Q: Which surface of the target does the binder cover? The target is a carboxypeptidase from the Pentapetalae, a large group of flowering plants, and the sequence may be only one domain of it. The binder is a nanobody of 123 residues.
Target sequence: MSVLIGELVKSGIRVLIYSGDQDSIIPLTSTQTLVNGLAEDLGLQTNVPYRVWFEEKQVAGWTQAYSDALSYATVRGAGHEAPISQPERSLLLFTSFLTGMPLPKA
Starting binder sequence: QVQLQESGGGLVQAGGSLRLTCALSERKLQNMLDGWFRQPPGKEREFVASLLFMFMQRHYTDSVKGRFTISRDNAENTLYLQMNSLKTEDTAVYYCAAIIRRSTGWRQALQYWGQGTQVTVSS

Here is the predicted structure of the unmutated complex.
């Protein structure tokens, strides 16, 4: 799995890895560990340190980003299919990823 | 390799209509978010419209509400922007964009952009 994501990043495709914090199928900590290991293997520098992000003044999850290539975010209250369980937070997350604007800090 | 290609731009009189088309070159992909953006002359790229696929939720910037409609033909793998009642301030290069989950990935979203198509609205 990480080898495939690594090849996408090397080819210049921007990648967002995201996790719902209620996901009972793929645990949050497994995804975070994979992303950290991948960033290390690719030699990516952290350009957004691990921090919370907000939606409508409420904590919506955690985020970390590596160079302009690999981003990671959790979605608070989301299960396995984040757009189904948290459509507003997912819209903000994907829009932020698409535009390159940072997820809200407050 | 996923590629987005816009078409349908051109010169149109104010009050007229255009329909922009964005074709995806790749086969079975799960679009999470489709979008149209534009870059007016001398300005930064700005959001126009988006479609959150799973809920068919549409969002528009205020200046285009009631005039523009985003839609998607899943069978043809094509995104559309119907632009009616065009104004000179709608003049811009229009870009389509997609956030796509690949069928082999589980929690990854990939970002793709088209090359842009020019829309010029004359008075």
């Amino acid at each position: 799995m990480s080898v495939l994501i690594g090849e996408l990043v090397k080819s210049g495709i921007r990648v967002l890895i995201y996790s719902g914090d209620q996901d009972s199928i793929i645990p949050l900590t497994s995804t975070q560990t994979l992303v950290n290991g991948l960033a290390e293997d690719l030699g990516l520098q952290t350009n957004v340190p691990y921090r919370v992000w907000f939606e409508e003044k409420q904590v919506a999850g955690w985020t970390q980003a590596y160079s302009d290539a690999l981003s990671y975010a959790t979605v608070r209250g989301a299960g396995h299919e984040a757009p189904i369980s948290q459509p507003e937070r997912s819209l903000l997350l994907f829009t932020s990823f698409l535009t390159g604007m940072p997820l809200p800090k407050a | 390799q996923v590629q987005l290609q816009e078409s349908g731009g051109g010169l149109v009189q104010a009050g007229g209509s255009l329909r922009l088309t964005c074709a995806l070159s790749e086969r079975k992909l799960q679009n999470m978010l489709d979008g149209w953006f534009r870059q007016p002359p001398g300005k930064e790229r700005e959001f126009v419209a988006s479609l959150l696929f799973m809920f068919m939720q549409r969002h528009y910037t205020d200046s285009v509400k009631g005039r523009f409609t985003i839609s998607r033909d899943n069978a043809e793998n094509t995104l559309y922007l119907q632009m009616n009642s065009l104004k000179t301030e709608d003049t811009a290069v229009y870009y389509c964009a997609a956030i796509i989950r690949r069928s082999t990935g589980w929690r990854q979203a990939l970002q793709y952009w088209g090359q842009g198509t020019q829309v010029t609205v004359s008075s």

A: The modelled site is largely greasy. It combines helix residues such as L91, F94, F97 and L98 with a strand from V15 to Y18, and nearby loops add polar and charged groups such as H80 and E81. Every effect on binding described here comes from structure prediction, not from a laboratory experiment, so whether any design really binds is unknown. Residue numbers simply count along each chain and follow no antibody scheme. The starting design has no clearly predicted pose, so its contacts cannot be read.

Q: Take the binder's CDR1 first. What does L33R do, putting arginine in place of leucine?

A: The predicted effect is negative, and the starting design stays the current lead. Neither version has a pose clear enough to show what residue 33 touches. One inference is that a charged side chain is a poor match for a largely greasy surface.

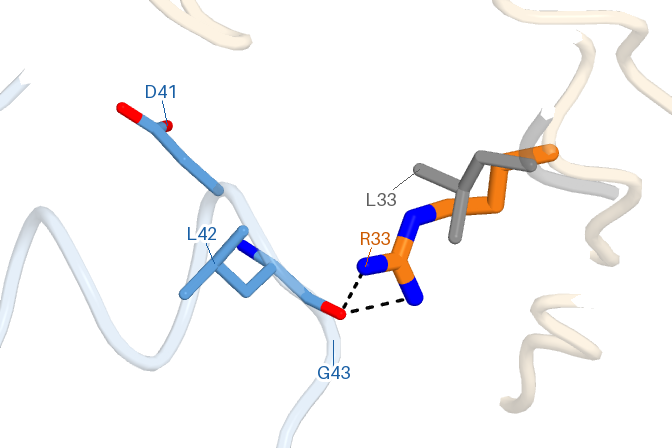
Close-up of L33R, with the old side chain in gray, the new one in orange and target residues D41, L42 and G43 in blue. In every panel, a dashed line is a polar contact in that particular model; the text follows the consensus of the predictions, so the two can differ.

Q: What about a design with two mutations, L33W in CDR1 and W106H in CDR3?

A: Predicted binding is weaker, so neither mutation is kept. The first replaces leucine with a much bulkier aromatic, and the second replaces an aromatic with a smaller, more polar ring. Without a reliable pose before or after, the contacts explain nothing, and the two effects cannot be separated.

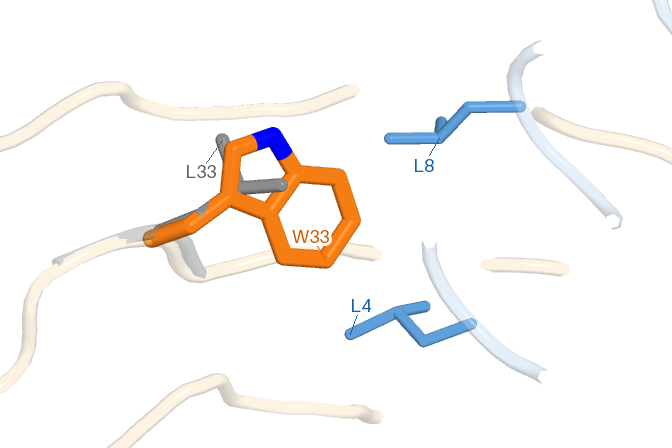
Close-up of L33W, with target residues L4 and L8.

Q: Now I99 in CDR3. How does I99F fare?

A: It is predicted to be harmful, and the current lead is unchanged. Phenylalanine is still greasy, but it is larger and flat. Its size may be the problem, though no dependable contacts are available to test that idea.

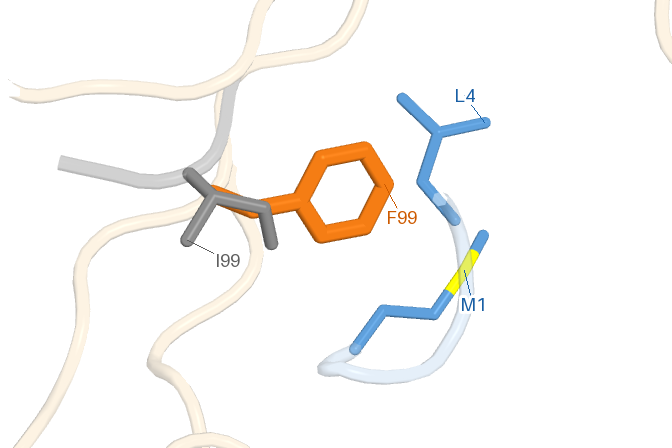
Close-up of I99F, with target residues M1 and L4.

Q: And I99P, at the same position?

A: This one is also predicted to bind less well than the current lead, and it is dropped. Proline stiffens the backbone, which may not suit this point in the loop. Again, the pose is too uncertain to show a contact won or lost.

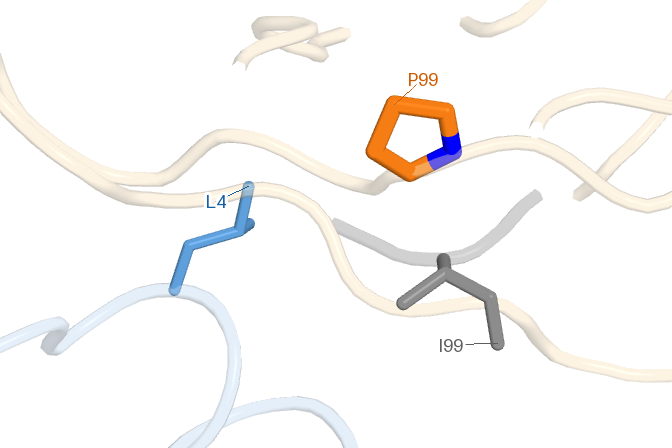
Close-up of I99P, with target residue L4.

Q: Consider F55Y in CDR2 together with A109V in CDR3. What happens?

A: Predicted binding is stronger, and this design becomes the current lead. A readable pose now appears. In it, the backbone of V109 hydrogen-bonds to the backbone of the target's L16, while its side chain rests against L16 and F97. Y55 has no lasting contact with the target. Valine offers more greasy surface than alanine, which may help at 109, but the two mutations are not tested apart.

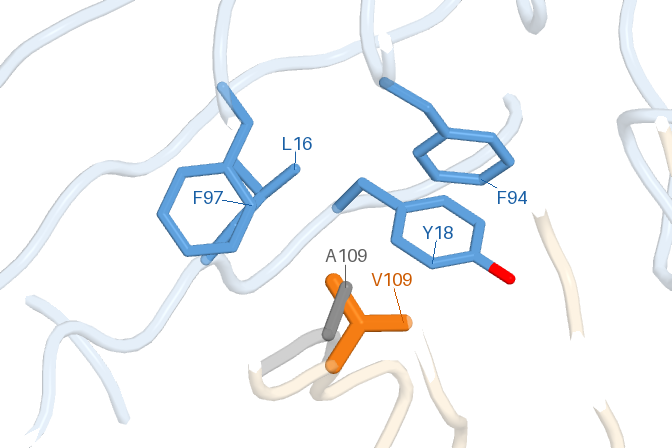
Close-up of A109V, with target residues L16, Y18, F94 and F97.

Q: What if three CDR3 residues change at once: I99Q, G105S and L110A?

A: The predicted effect is strongly negative, and the current lead stands. In that lead, I99 lies against F94, F97 and L98, and L110 against L8, I13 and V15, while G105 has no stable contact. The reliable pose disappears in the new design. Polar glutamine and small alanine probably fill these greasy spots less well, but the share of each mutation is unknown.

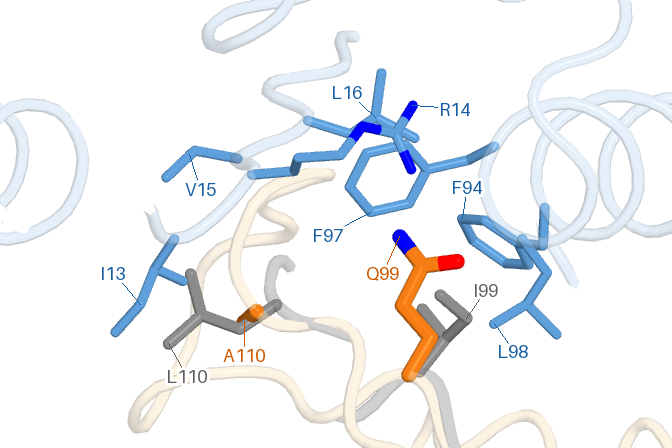
Close-up of I99Q and L110A, with target residues I13, R14, V15, L16, F94, F97 and L98.

Q: Returning to CDR3 position 109, what does V109I do?

A: It is predicted to be harmful, so valine stays. V109 pairs backbone to backbone with L16 and touches L16 and F97; with isoleucine, no trustworthy pose remains. Isoleucine is just as greasy and only slightly larger, so the contacts do not really explain the loss.

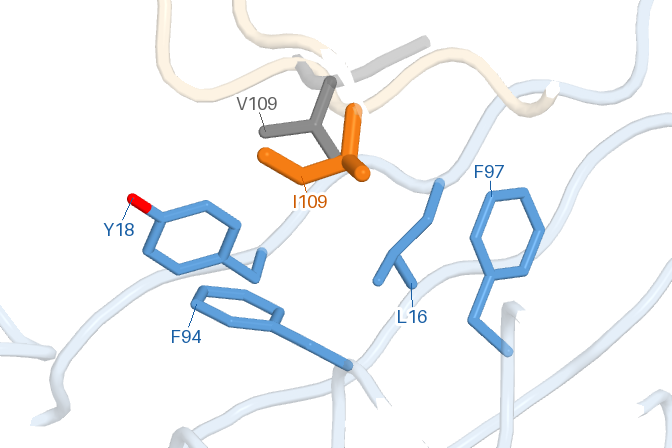
Close-up of V109I, with target residues L16, Y18, F94 and F97.

Q: And V109T, which keeps the size close to valine's?

A: Predicted binding is weaker here too, and the current lead is kept. The valine contacts with L16 and F97 can no longer be read with confidence. Threonine has a similar shape but carries a polar hydroxyl, which may be unwelcome beside these greasy neighbors.

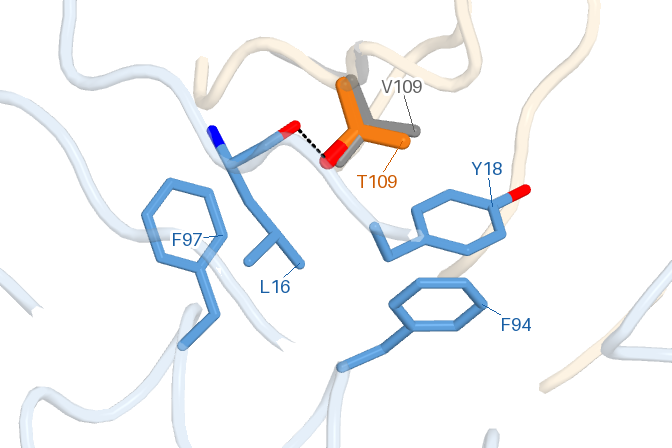
Close-up of V109T, with target residues L16, Y18, F94 and F97.

Q: In CDR1, how does M32I compare?

A: The predicted effect is negative, and methionine is retained. M32 lies against the target's P83 and F94, contacts that cannot be confirmed once isoleucine replaces it. Both side chains are greasy, but isoleucine is shorter and branched, so it may reach these residues less well.

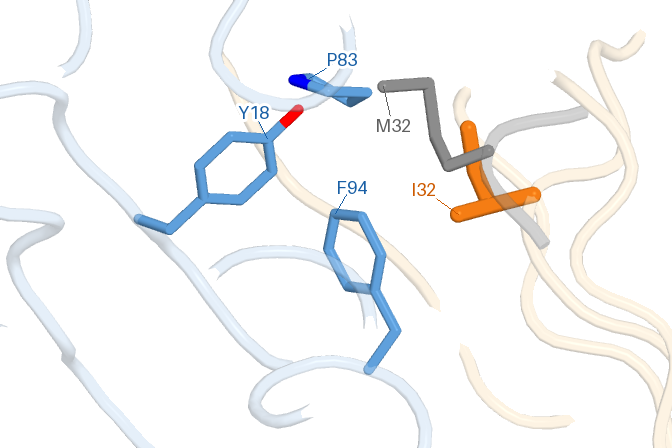
Close-up of M32I, with target residues Y18, P83 and F94.

Q: L52 is in CDR2. What does trimming it slightly, with L52V, do?

A: It is predicted to be harmless, with no real change, and the current lead is not replaced. L52 touches P83, P87, S90, L91 and F94; V52 keeps only L91. F53 also leaves P83 and I84, and I99 leaves F94. In return, the Y55 side chain hydrogen-bonds to the backbone of P83 and meets P87, and W106 meets T31. These gains may offset what the smaller side chain gives up.

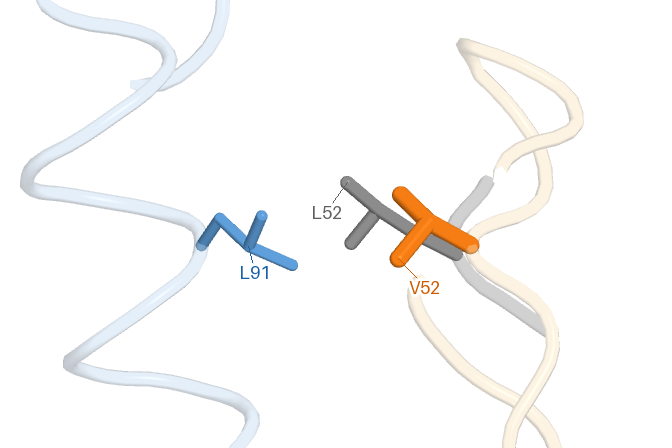
Close-up of L52V, with target residue L91.

Q: What does L110W do in CDR3?

A: Predicted binding is weaker, and leucine stays in the current lead. L110 nestles against L8, I13 and V15, and no dependable pose survives the change to tryptophan. The likeliest reason is bulk: the much larger ring system may not fit where leucine does.

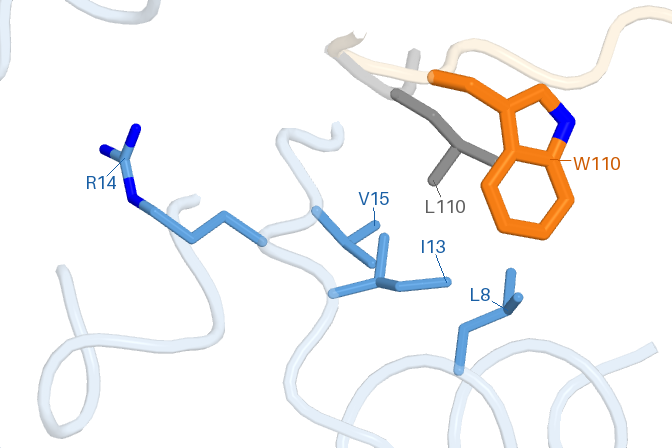
Close-up of L110W, with target residues L8, I13, R14 and V15.

Q: Next come L33V in CDR1 and R102T in CDR3, made together. Where does that leave the design?

A: About level with the current lead, which is kept; the pair is predicted to be harmless. V33 holds the same two neighbors as L33, F94 and L98, and residue 102 has no lasting contact as either arginine or threonine. Elsewhere, F47 gains T99, M54 gains P83 and Y55 gains P87, while L52 loses S90 and F53 loses P83 and I84. Valine is probably similar enough to leucine to do the same job.

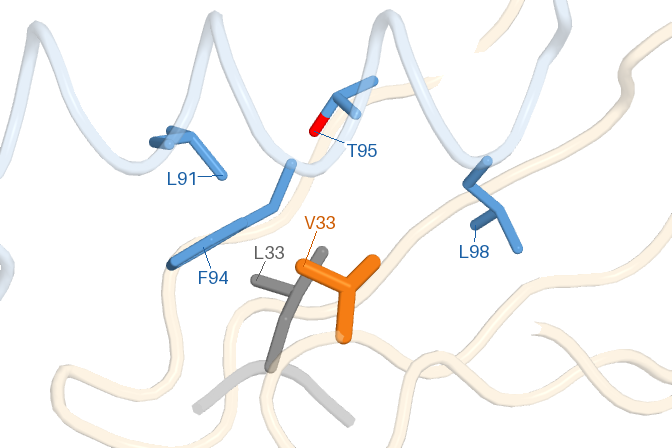
Close-up of L33V, with target residues L91, F94, T95 and L98.

Q: What about F53I in CDR2?

A: There is no meaningful predicted change, and the current lead remains. F53 touches P83 and I84, whereas I53 has no stable target contact. L52 also loses P87, S90 and F94. Meanwhile M54 picks up I84, and Y55 gains P87 plus a side-chain hydrogen bond to the backbone of P83. The neighbors may compensate, which would make an aromatic ring at 53 dispensable.

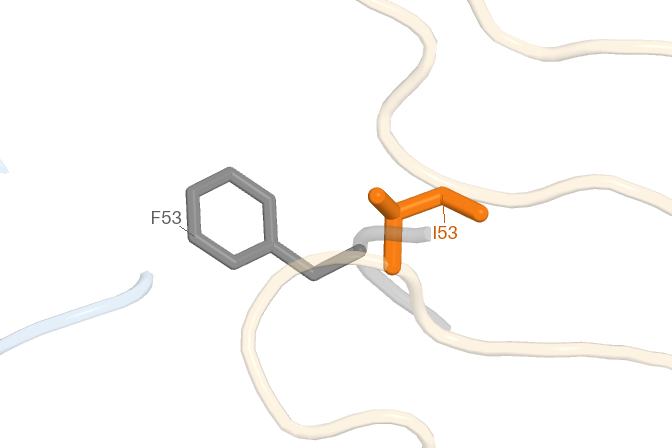
Close-up of F53I, with no target residue near enough to be drawn.

Q: Try another triple: L33I in CDR1, S50G in CDR2 and R101D in CDR3. What is the result?

A: It is predicted to be very harmful, and none of the three is kept. In the current lead, L33 meets F94 and L98, S50 only grazes L91, and R101 forms a salt bridge with the target's E81. Aspartate would bring a negative charge toward that negative residue, a plausible source of trouble. Still, the pose is lost and the mutations are not separated.

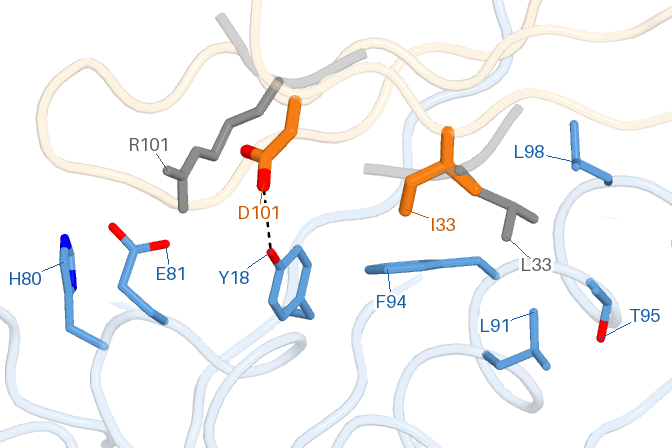
Close-up of L33I and R101D, with target residues Y18, H80, E81, L91, F94, T95 and L98.

Q: Back at CDR2 position 52, what does L52G do?

A: The predicted effect is strongly negative, so L52 is kept. Leucine touches P83, P87, S90, L91 and F94, and glycine has no side chain to replace any of that. Losing this greasy contact is a likely cause, and the pose is no longer reliable.

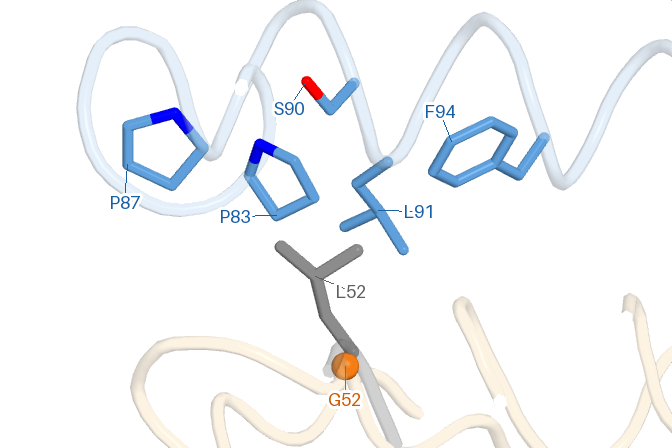
Close-up of L52G, with target residues P83, P87, S90, L91 and F94.

Q: And W106I in CDR3, replacing a large aromatic with a smaller aliphatic?

A: Predicted binding is much stronger, and this design becomes the current lead. W106 sits against I26, while I106 sits against L34. The salt bridge of R107 moves from D23 to E81, and L52 loses S90. A compact greasy side chain may simply fit better here, although such a modest exchange of contacts does not account for the size of the effect.

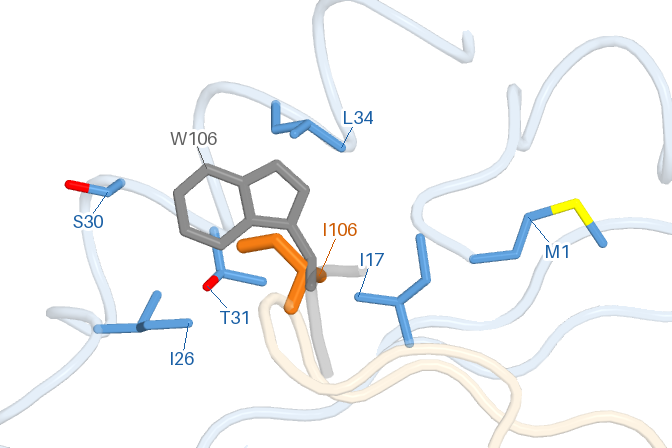
Close-up of W106I, with target residues M1, I17, I26, S30, T31 and L34.

Q: Now L33R in CDR1, M54R in CDR2 and Q111P in CDR3, all in one design. How does it do?

A: Far worse than the current lead by prediction, and it is set aside. R33 touches L91 and F94 where L33 touched F94 and T95. R54 gains a salt bridge with E81. Q111 gives up a side-chain hydrogen bond to the backbone of F97 and its contact with L98; P111 keeps F97 and adds R14. F37 gains T95, and F47 gains L91 and T95, but M32 loses P83 and F94, and I99 loses F97. A charge at 33 among greasy residues may be costly, though the trio does not isolate it.

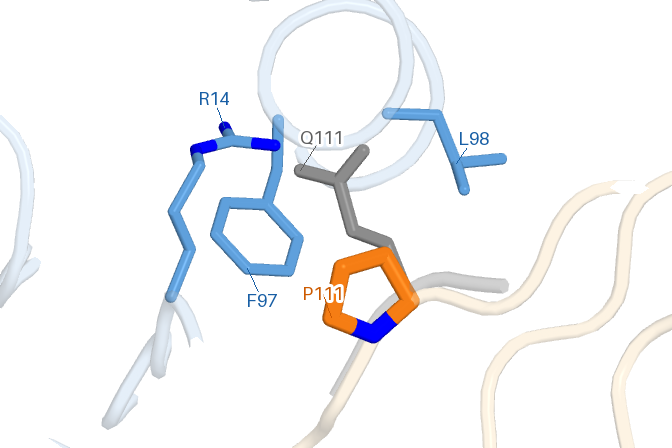
Close-up of Q111P, with target residues R14, F97 and L98.

Q: What about L52K and F53W in CDR2, with S103M in CDR3?

A: These are predicted to be very harmful together, and the current lead stays. There, L52 touches P87, L91 and F94, F53 touches P83, and S103 has no lasting contact. The new design has no reliable pose. Lysine's charge is a poor match for L52's greasy neighbors, a likely but unproven part of the loss.

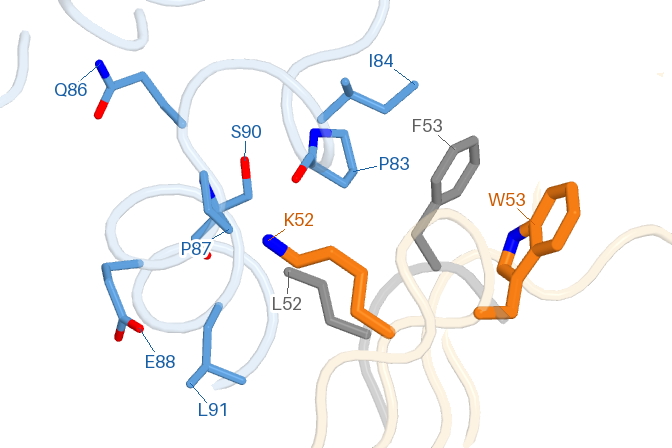
Close-up of L52K and F53W, with target residues P83, I84, Q86, P87, E88, S90 and L91.

Q: And three CDR3 mutations together, I99L, V109L and Q111P?

A: The predicted effect is strongly positive, and the design replaces the current lead. L99 keeps F94 and F97 but not L98. L109 keeps its backbone pairing with L16 and its contacts with L16 and Y18, exchanging F97 for F94. P111 loses the glutamine's side-chain hydrogen bond to the backbone of F97, and L98 as well, but still touches F97 and gains R14. The contacts are reshuffled rather than clearly increased, so they do not explain the size of the gain, and no single mutation can claim it.

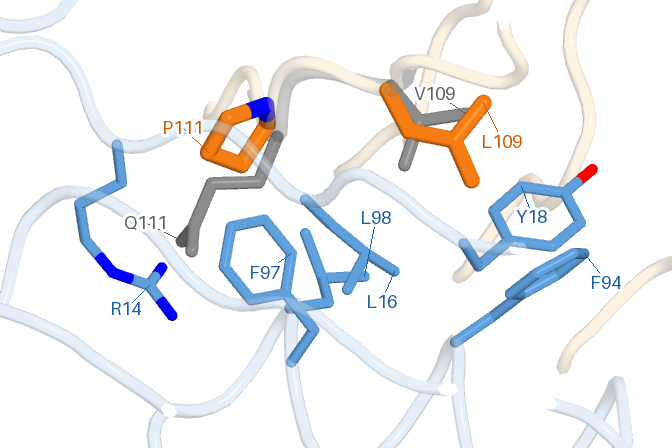
Close-up of V109L and Q111P, with target residues R14, L16, Y18, F94, F97 and L98.

Q: Which design is the overall best, and what is its sequence?

A: It is that triple mutant, which also carries F55Y and W106I. It is predicted to be far better than the starting design, with a confident modelled interface.
Final binder sequence: QVQLQESGGGLVQAGGSLRLTCALSERKLQNMLDGWFRQPPGKEREFVASLLFMYMQRHYTDSVKGRFTISRDNAENTLYLQMNSLKTEDTAVYYCAALIRRSTGIRQLLPYWGQGTQVTVSS

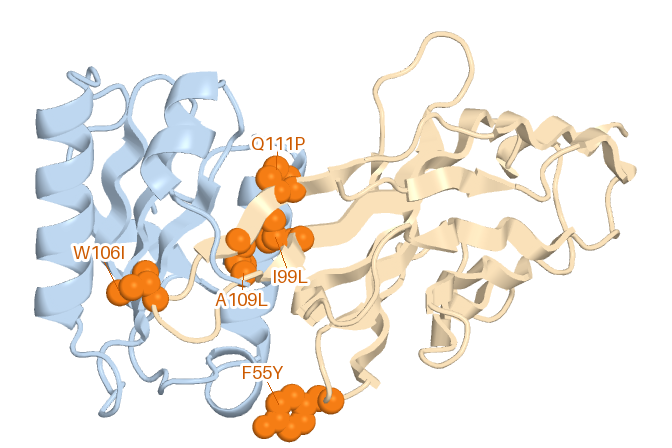
The whole final complex, with the target in pale blue, the binder in pale orange and the side chains that differ from the start as orange spheres.

Q: So what does this target want from a binder?

A: The predictions favor greasy side chains of the right size, framed by a few positive charges. In CDR1, M32 covers P83 and F94 and is preferred to isoleucine. L33 meets F94 and T95; valine seems acceptable there, while arginine is unfavorable alone and also appears in a failed combination.

In CDR2, L52 covers P83, P87, L91 and F94. Valine is tolerated, but glycine is very harmful, and lysine occurs only in a poor combination. F53 is more forgiving, since isoleucine costs nothing noticeable.

CDR3 carries much of the rest. Position 106 favors isoleucine over tryptophan, the clearest single improvement. Position 110 favors leucine over tryptophan. Position 109 pairs with L16 through its backbone and does well with valine or leucine, but not threonine or isoleucine, so greasiness alone is not enough. Leucine at 99 and proline at 111 belong to the best design, but their separate value is unresolved, and that proline also occurs in a failed combination. At 99, phenylalanine and proline were both unfavorable in the starting design.

Near E81, positive charge makes sense: R101 and R107 both form salt bridges with it, and R107 also pairs with Y18 through its backbone. The model favors keeping both, though R107 is never mutated and R101 changes only within a failed trio. What to avoid is charge in the greasy patch, negative charge facing E81, and oversized or undersized side chains where leucine already fits.